The target is the excisionase of Caulobacter sp. BP25.

Target sequence: MMTRKTMANLLDHPRALPGDAIEKAALAAAMAPLLTPAQVADMLTVSERTLERWRMTGEGPEYVALSRKVVRYDAVALATFVEARRRINTAA

Starting minibinder sequence: SREERIEVLTVLIFALKFAIINLENQLEKQKGKTSKSSKAKVKQTKKQLAKAKKALKLVKKELAKQ

Folding the sequences together gives this model.
Amino acid sequence: MMTRKTMANLLDHPRALPGDAIEKAALAAAMAPLLTPAQVADMLTVSERTLERWRMTGEGPEYVALSRKVVRYDAVALATFVEARRRINTAA
Amino acid sequence: SREERIEVLTVLIFALKFAIINLENQLEKQKGKTSKSSKAKVKQTKKQLAKAKKALKLVKKELAKQ
Repeated sequence: MMTRKTMANLLDHPRALPGDAIEKAALAAAMAPLLTPAQVADMLTVSERTLERWRMTGEGPEYVALSRKVVRYDAVALATFVEARRRINTAA
Repeated sequence: SREERIEVLTVLIFALKFAIINLENQLEKQKGKTSKSSKAKVKQTKKQLAKAKKALKLVKKELAKQ
């Protein structure tokens, strides 16, 4: 992991490119702690049983198996899952 | 393409909102704890939270330009 001073220098070196803002945002999201099944269930308003079933069927968000009994989700994977299921009113 | 940029920015907005909720919950779990390790965790979590909130503001601004 980068030192505190080195990280601050990188973030304080602004660029006028839109991709730079996107890259900084992606890094911030990726550095966030992983989510437990309980947290994801709460955020999606589904049961943990539903999440477990989705893991078995492959229908749910991508997850990380840290061990046979420990599953985690990252925020980007969860957001990607939600966005892929967005439906837009065609009349808009 | 414009549509691809909007999709990426939208995914990042949701991801940052989920991350912020998680980080705020972590701060709540540390409330009232005084150990050296707990204090270090609070400092790191607050730093991560500030960066996520700043990133969210930047992404929302960039989305508005689309």

All structures and binding outcomes here are computed estimates that only experiments could confirm.

Round 1 makes the swap L16P in the binder's first helix, where Leu16 rests against target Ala28 and Ala29. Predicted affinity is sharply down, and the starting sequence remains the working design. No reliable bound arrangement emerges, probably because proline, lacking a backbone amide hydrogen, disrupts the helix.

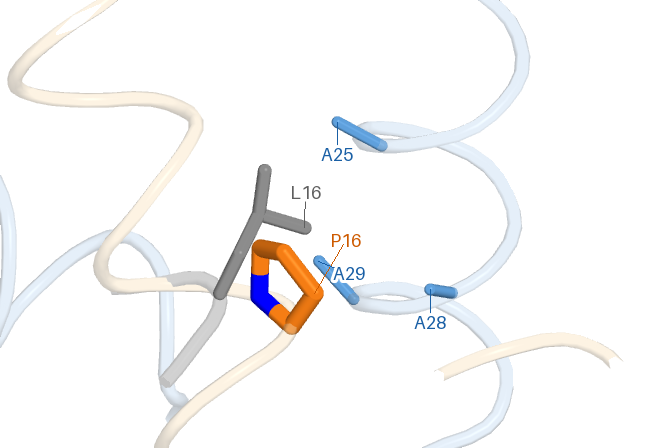
L16P beside target Ala25, Ala28 and Ala29, with the old side chain gray, the new one orange and target residues blue. In every panel, a dashed line is a polar contact in that particular model; the discussion ignores those that don't recur across predictions.

Round 2 tries V8I at a first-helix valine that grazes target Ile22. The swap is expected to leave affinity intact and is not kept. Ile8 reaches target Met2, but the extra nonpolar contact apparently adds little.

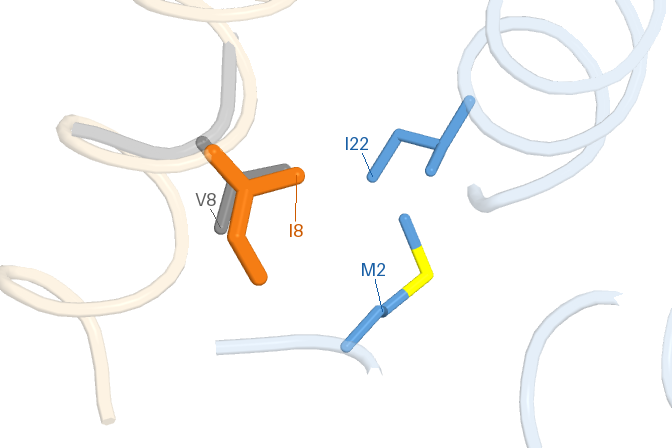
V8I with target Met2 and Ile22.

Round 3 tests Q26W, farther along that helix, where glutamine lies against target Pro33. When it is applied, binding is predicted to weaken, so the working design stands. Trp26 finds no lasting partner, perhaps because its large, rigid ring fits poorly here.

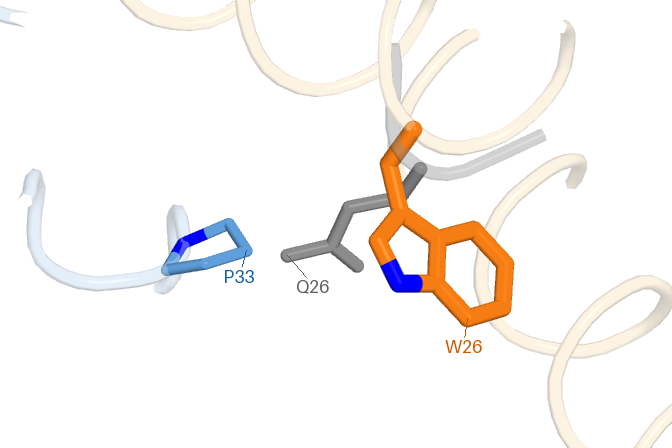
Q26W with target Pro33.

Round 4 makes N22A in the first helix. Binder Asn22 touches target Leu35 and hydrogen-bonds to target Gln39 and the Pro33 backbone. Computationally, the variant binds far more favorably, and it becomes the working design. Ala22 nestles against target Pro33 and Leu35, while binder Phe14 and Phe18 both gain contact with target Val82. A small, helix-favoring residue may let the neighboring rings settle better, outweighing the lost hydrogen bonds.

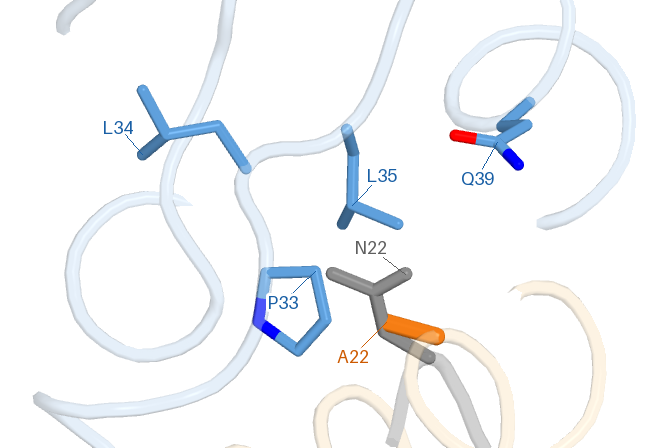
N22A with target Pro33, Leu35 and Gln39.

Round 5 combines A22L, L23V and Q26N. All three old residues touch target Pro33, and binder Ala22 also meets target Leu35. With these swaps, the binder likely ranks far below the working design, and they are dropped. No dependable complex is found. Crowding by Leu22 is plausible, though valine and asparagine also favor helices less than the residues they replace.

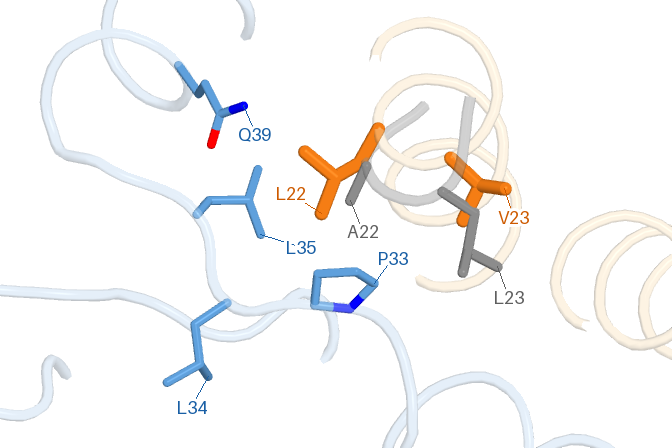
A22L and L23V with target Pro33, Leu35 and Gln39.

Round 6 brings E7R, Q30N and, in the second helix, K51A. Binder Glu7 skims target Glu83, while the other two have no stable partner. Binding is expected to stay level with the working design, which is retained. Arg7 also only skims Glu83, so the opposite charges seem to gain little, and the other positions remain unengaged.

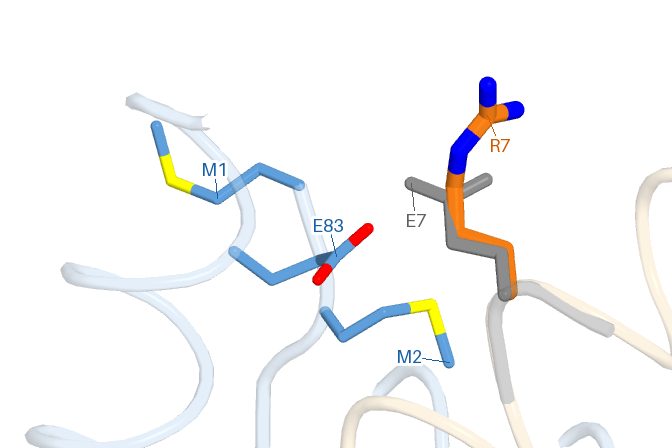
E7R with target Met1, Met2 and Glu83.

Round 7 applies L12S, F14Y and E62R. Binder Leu12 sits against target Ile22 and Ala26, Phe14 against target Ala79 and Val82, and second-helix Glu62 against target Pro18. The affinity forecast is down, and the set is discarded. Tyr14 keeps the ring's contacts and Arg62 forms a salt bridge with target Asp20, but Ser12 only brushes target Ile22 and Ala25. Lost hydrophobic burial at position 12 is a likely cost, though it is not tested alone.

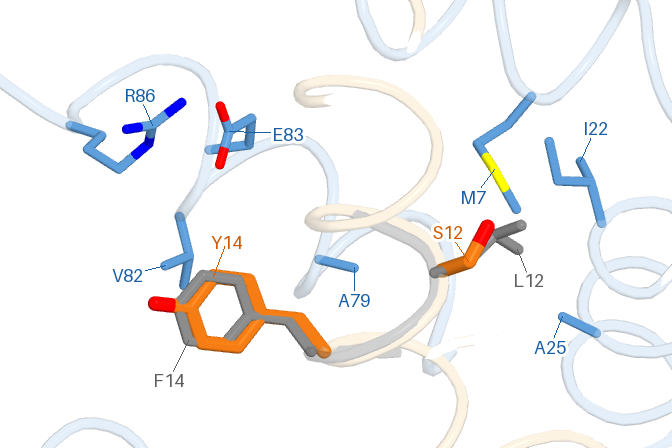
F14Y and L12S with target Ile22, Ala25, Ala79 and Val82.

Round 8 introduces L16N, Q26K and K61Q. Binder Leu16 touches target Ala29, Gln26 touches target Pro33, and second-helix Lys61 has no regular partner. These swaps are expected to raise affinity, and all enter the working design. Asn16 hydrogen-bonds to the backbone of target Ala25, Lys26 hardly reaches Pro33, and Gln61 stays free. The new bond may help position the helix, but the gain belongs to the set as a whole.

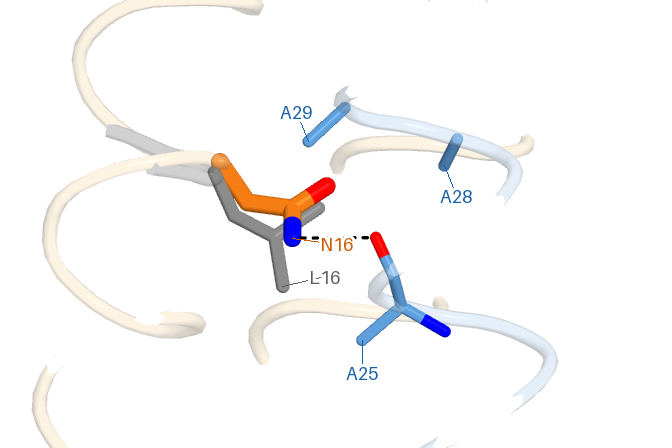
L16N with target Ala25, Ala28 and Ala29.

Round 9 tries E7F, V11E and A52Y. Binder Glu7 contacts target Met2, first-helix Val11 lies among target Met7, Ala79, Thr80 and Glu83, and second-helix Ala52 grazes target Ala28. When these swaps are applied, modelled binding weakens greatly, and none is kept. Phe7 adds contact with Glu83, and Tyr52 hydrogen-bonds to the backbone of target Ala28 and Ala32, yet Glu11 retains only Thr80. A negative charge in a largely nonpolar site beside Glu83 may outweigh those additions.

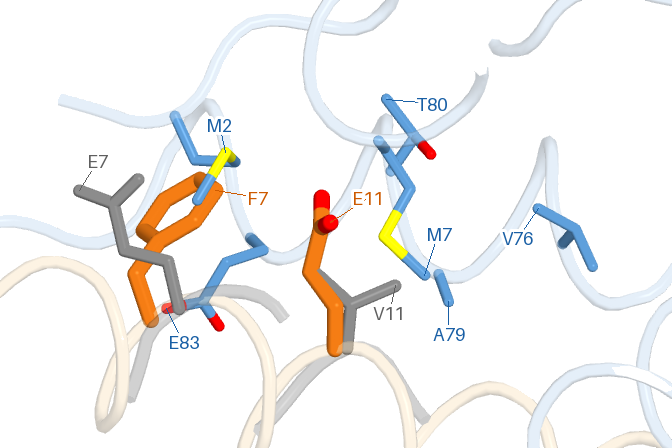
V11E and E7F with target Met2, Met7, Ala79, Thr80 and Glu83.

Round 10 makes E4Q near the start of the first helix, where glutamate brushes target Met2. Computationally, the variant binds comparably to the working design, which stays. Gln4 just reaches target Thr6, suggesting that charge matters little at this fringe.

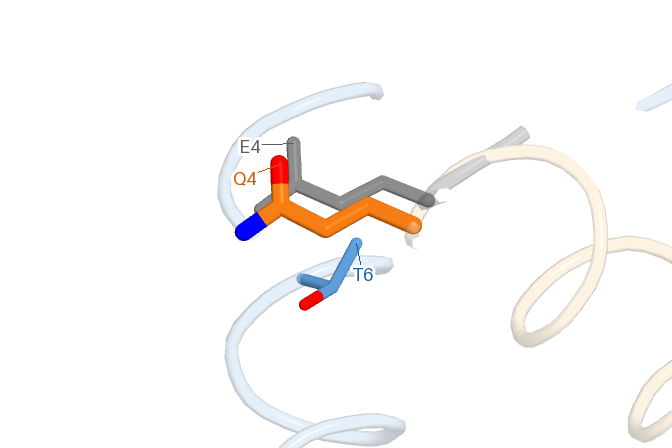
E4Q with target Thr6.

Round 11 combines E7R, L23H and N25Q in the first helix. Binder Glu7 meets target Met2, Leu23 leans on target Pro33, and Asn25 scarcely reaches target Gln39. With these swaps, the binder likely ranks above the working design, and it takes over that role. Arg7 lies along target Met1, Met2 and Glu83, His23 keeps Pro33, and Gln25 hydrogen-bonds to Gln39. Longer reach may help at positions 7 and 25, although E7R also belongs to the neutral set in round 6 and no swap is isolated.

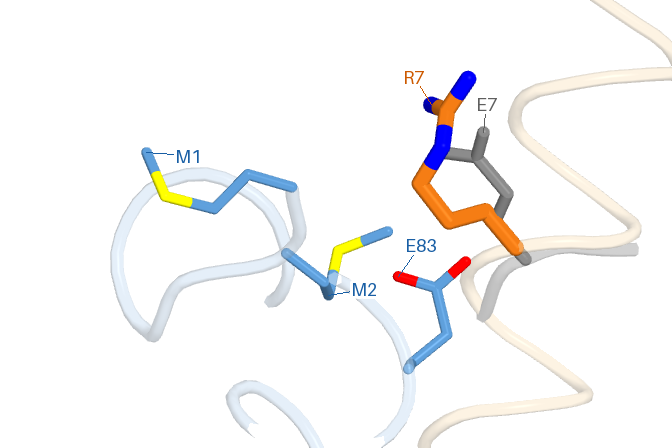
E7R with target Met1, Met2 and Glu83.

Round 12 tests L9R, V11W and Q48L. Binder Leu9 rests on target Ile22, Val11 on target Met2, Ala79, Thr80 and Glu83, and second-helix Gln48 on target Met31. Binding is expected to decrease relative to the working design, so the set is dropped. Arg9 only skims target Pro18 and Ile22, while Leu48 keeps Met31. Trp11 trades Met2 for target Val76 and hydrogen-bonds to Thr80. Its bulk may displace the target's N-terminal segment, since binder Val8 and Leu12 also lose contacts there.

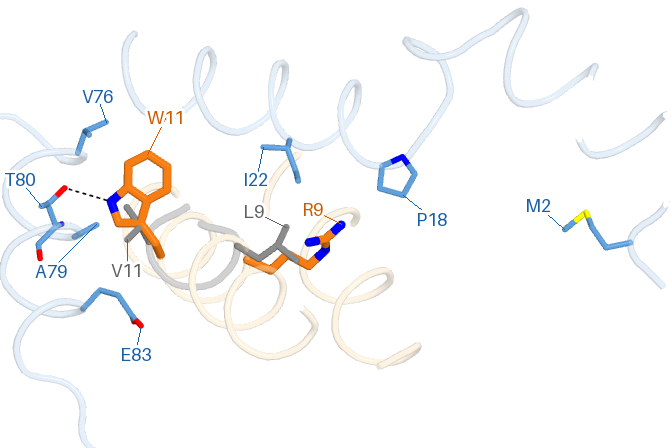
V11W and L9R with target Met2, Ile22, Val76 and Thr80.

Round 13 changes that same valine alone, with V11H. Predicted affinity is down, and valine stays. His11 touches target Ala79 and hydrogen-bonds to target Thr80, but loses target Met2 and Glu83. Together with the glutamate and tryptophan variants, this suggests that a compact nonpolar fit matters more here than hydrogen bonding.

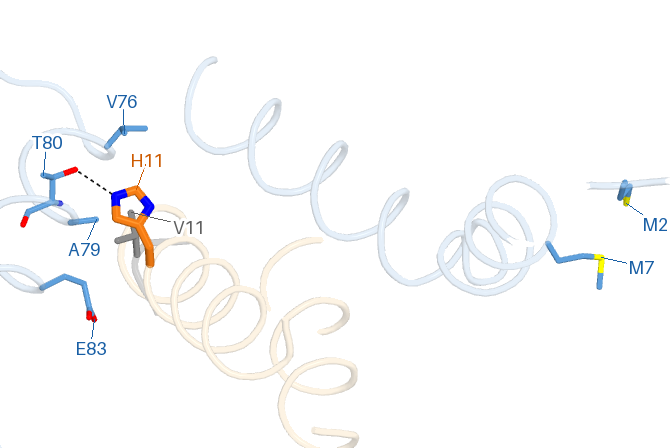
V11H with target Met2, Ala79, Thr80 and Glu83.

Round 14 applies E4Q, L9M and L12F. Binder Glu4 grazes target Thr6, Leu9 touches target Ile22, and Leu12 sits among target Met7, Ile22, Ala25 and Ala26. The swaps are expected to leave affinity about the same and are not adopted. Gln4 remains peripheral, Met9 keeps Ile22, and Phe12 adds target Val76 to leucine's partners. Positions 9 and 12 seem to tolerate other sizable hydrophobic residues.

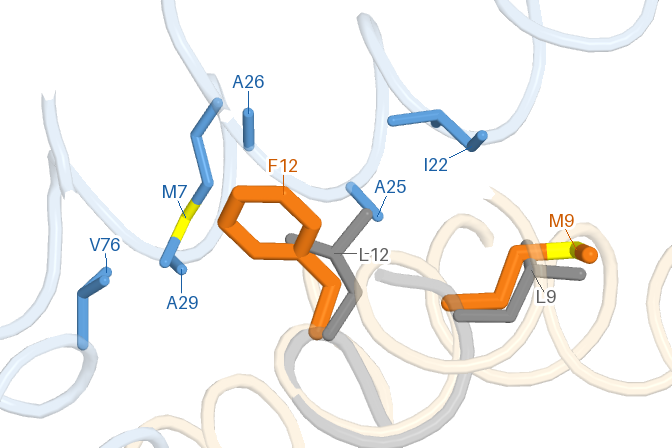
L12F and L9M with target Met7, Ile22, Ala25, Ala26 and Val76.

Round 15 brings F18Y, A19G and A22S. Binder Phe18 lies against target Met43, Leu78, Ala79 and Val82, Ala19 brushes target Ala32 and Ala75, and Ala22 meets target Pro33. When these are applied, binding is predicted to persist largely unchanged, and the working design stands. Tyr18 keeps all but Val82, Gly19 stays marginal, and Ser22 hydrogen-bonds to the Pro33 backbone. Binder Phe14 loses contacts while other residues gain some. Keeping a ring at 18 and a small residue at 22 probably preserves the overall fit.

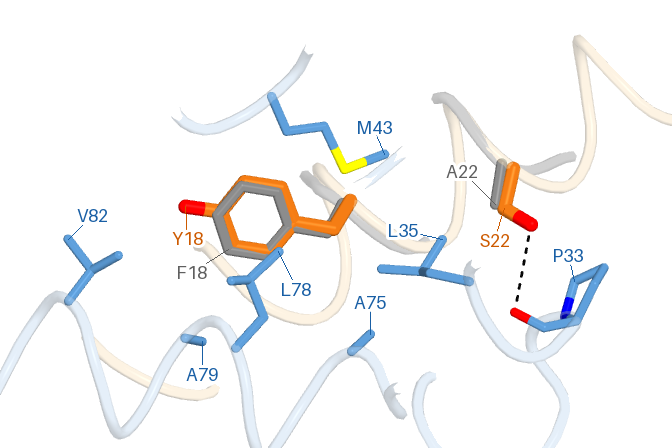
F18Y and A22S with target Pro33, Met43, Leu78, Ala79 and Val82.

Round 16 tries F18L, A22Q and A52K, replacing the same ring, the alanine against target Pro33, and the alanine grazing target Ala28. Computationally, this variant binds far less favorably than the working design and is set aside. It has no trustworthy placement, so contacts cannot explain the result. Underfilling at position 18 and crowding at 22 are both plausible.

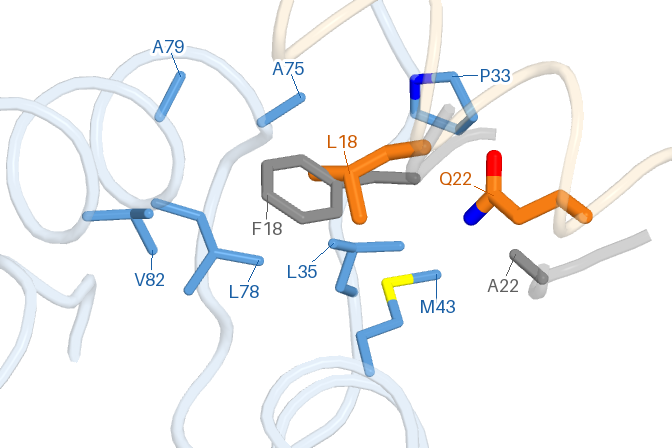
F18L and A22Q with target Pro33, Leu35, Met43 and Leu78.

Round 17 makes E4R, N16H and F18N. Binder Glu4 skims target Thr6, Asn16 bonds to the target Ala25 backbone, and Phe18 covers the patch around target Met43 and Leu78. With these swaps, the binder likely ranks far below the working design, which is retained. The bound geometry is again uncertain. Putting a small polar residue on a hydrophobic patch is a likely cause, though histidine at 16 may contribute.

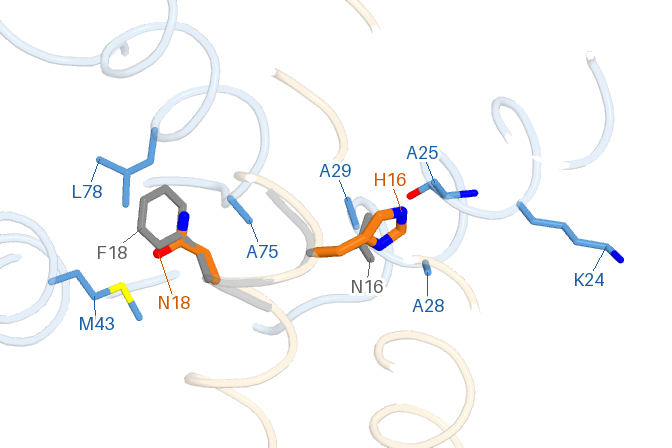
F18N and N16H laid onto the earlier design's pose, with target Ala25, Ala28, Met43 and Leu78.

The best design overall comes from round 11. It carries E7R, L16N, N22A, L23H, N25Q, Q26K and K61Q, has a confidently modelled interface, and is predicted to bind far better than the start.

Final sequence: SREERIRVLTVLIFANKFAIIAHEQKLEKQKGKTSKSSKAKVKQTKKQLAKAKKALKLVKQELAKQ

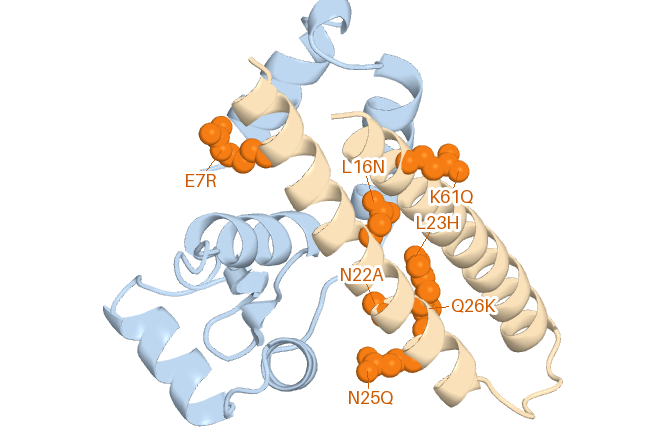
The final complex, with the target pale blue, the binder pale orange and side chains that differ from the start as orange spheres.

The predictions favor a binder whose first helix presents a mostly hydrophobic face. They prefer compact valine at 11 against target Ala79 and Thr80, sizable nonpolar residues at 9 and 12 around target Ile22, and aromatic rings at 14 and 18 over the target surface formed by Met43, Leu78, Ala79 and Val82. The clearest single gain is a small residue, alanine, at 22 beside target Pro33. The second helix adds support through positions 48, 55, 59 and 62.

Polar residues appear useful where they reach a partner, as binder Arg7 does with the target's N-terminus and Glu83, Asn16 with the target Ala25 backbone, and Gln25 with target Gln39, though each is supported only in combination. The predictions disfavor proline at 16 and bulky or charged residues at 11. Less directly, they argue against serine at 12, losing the ring at 18, and large side chains at 22. On this target, added hydrogen bonds are not expected to make up for a poorer nonpolar fit.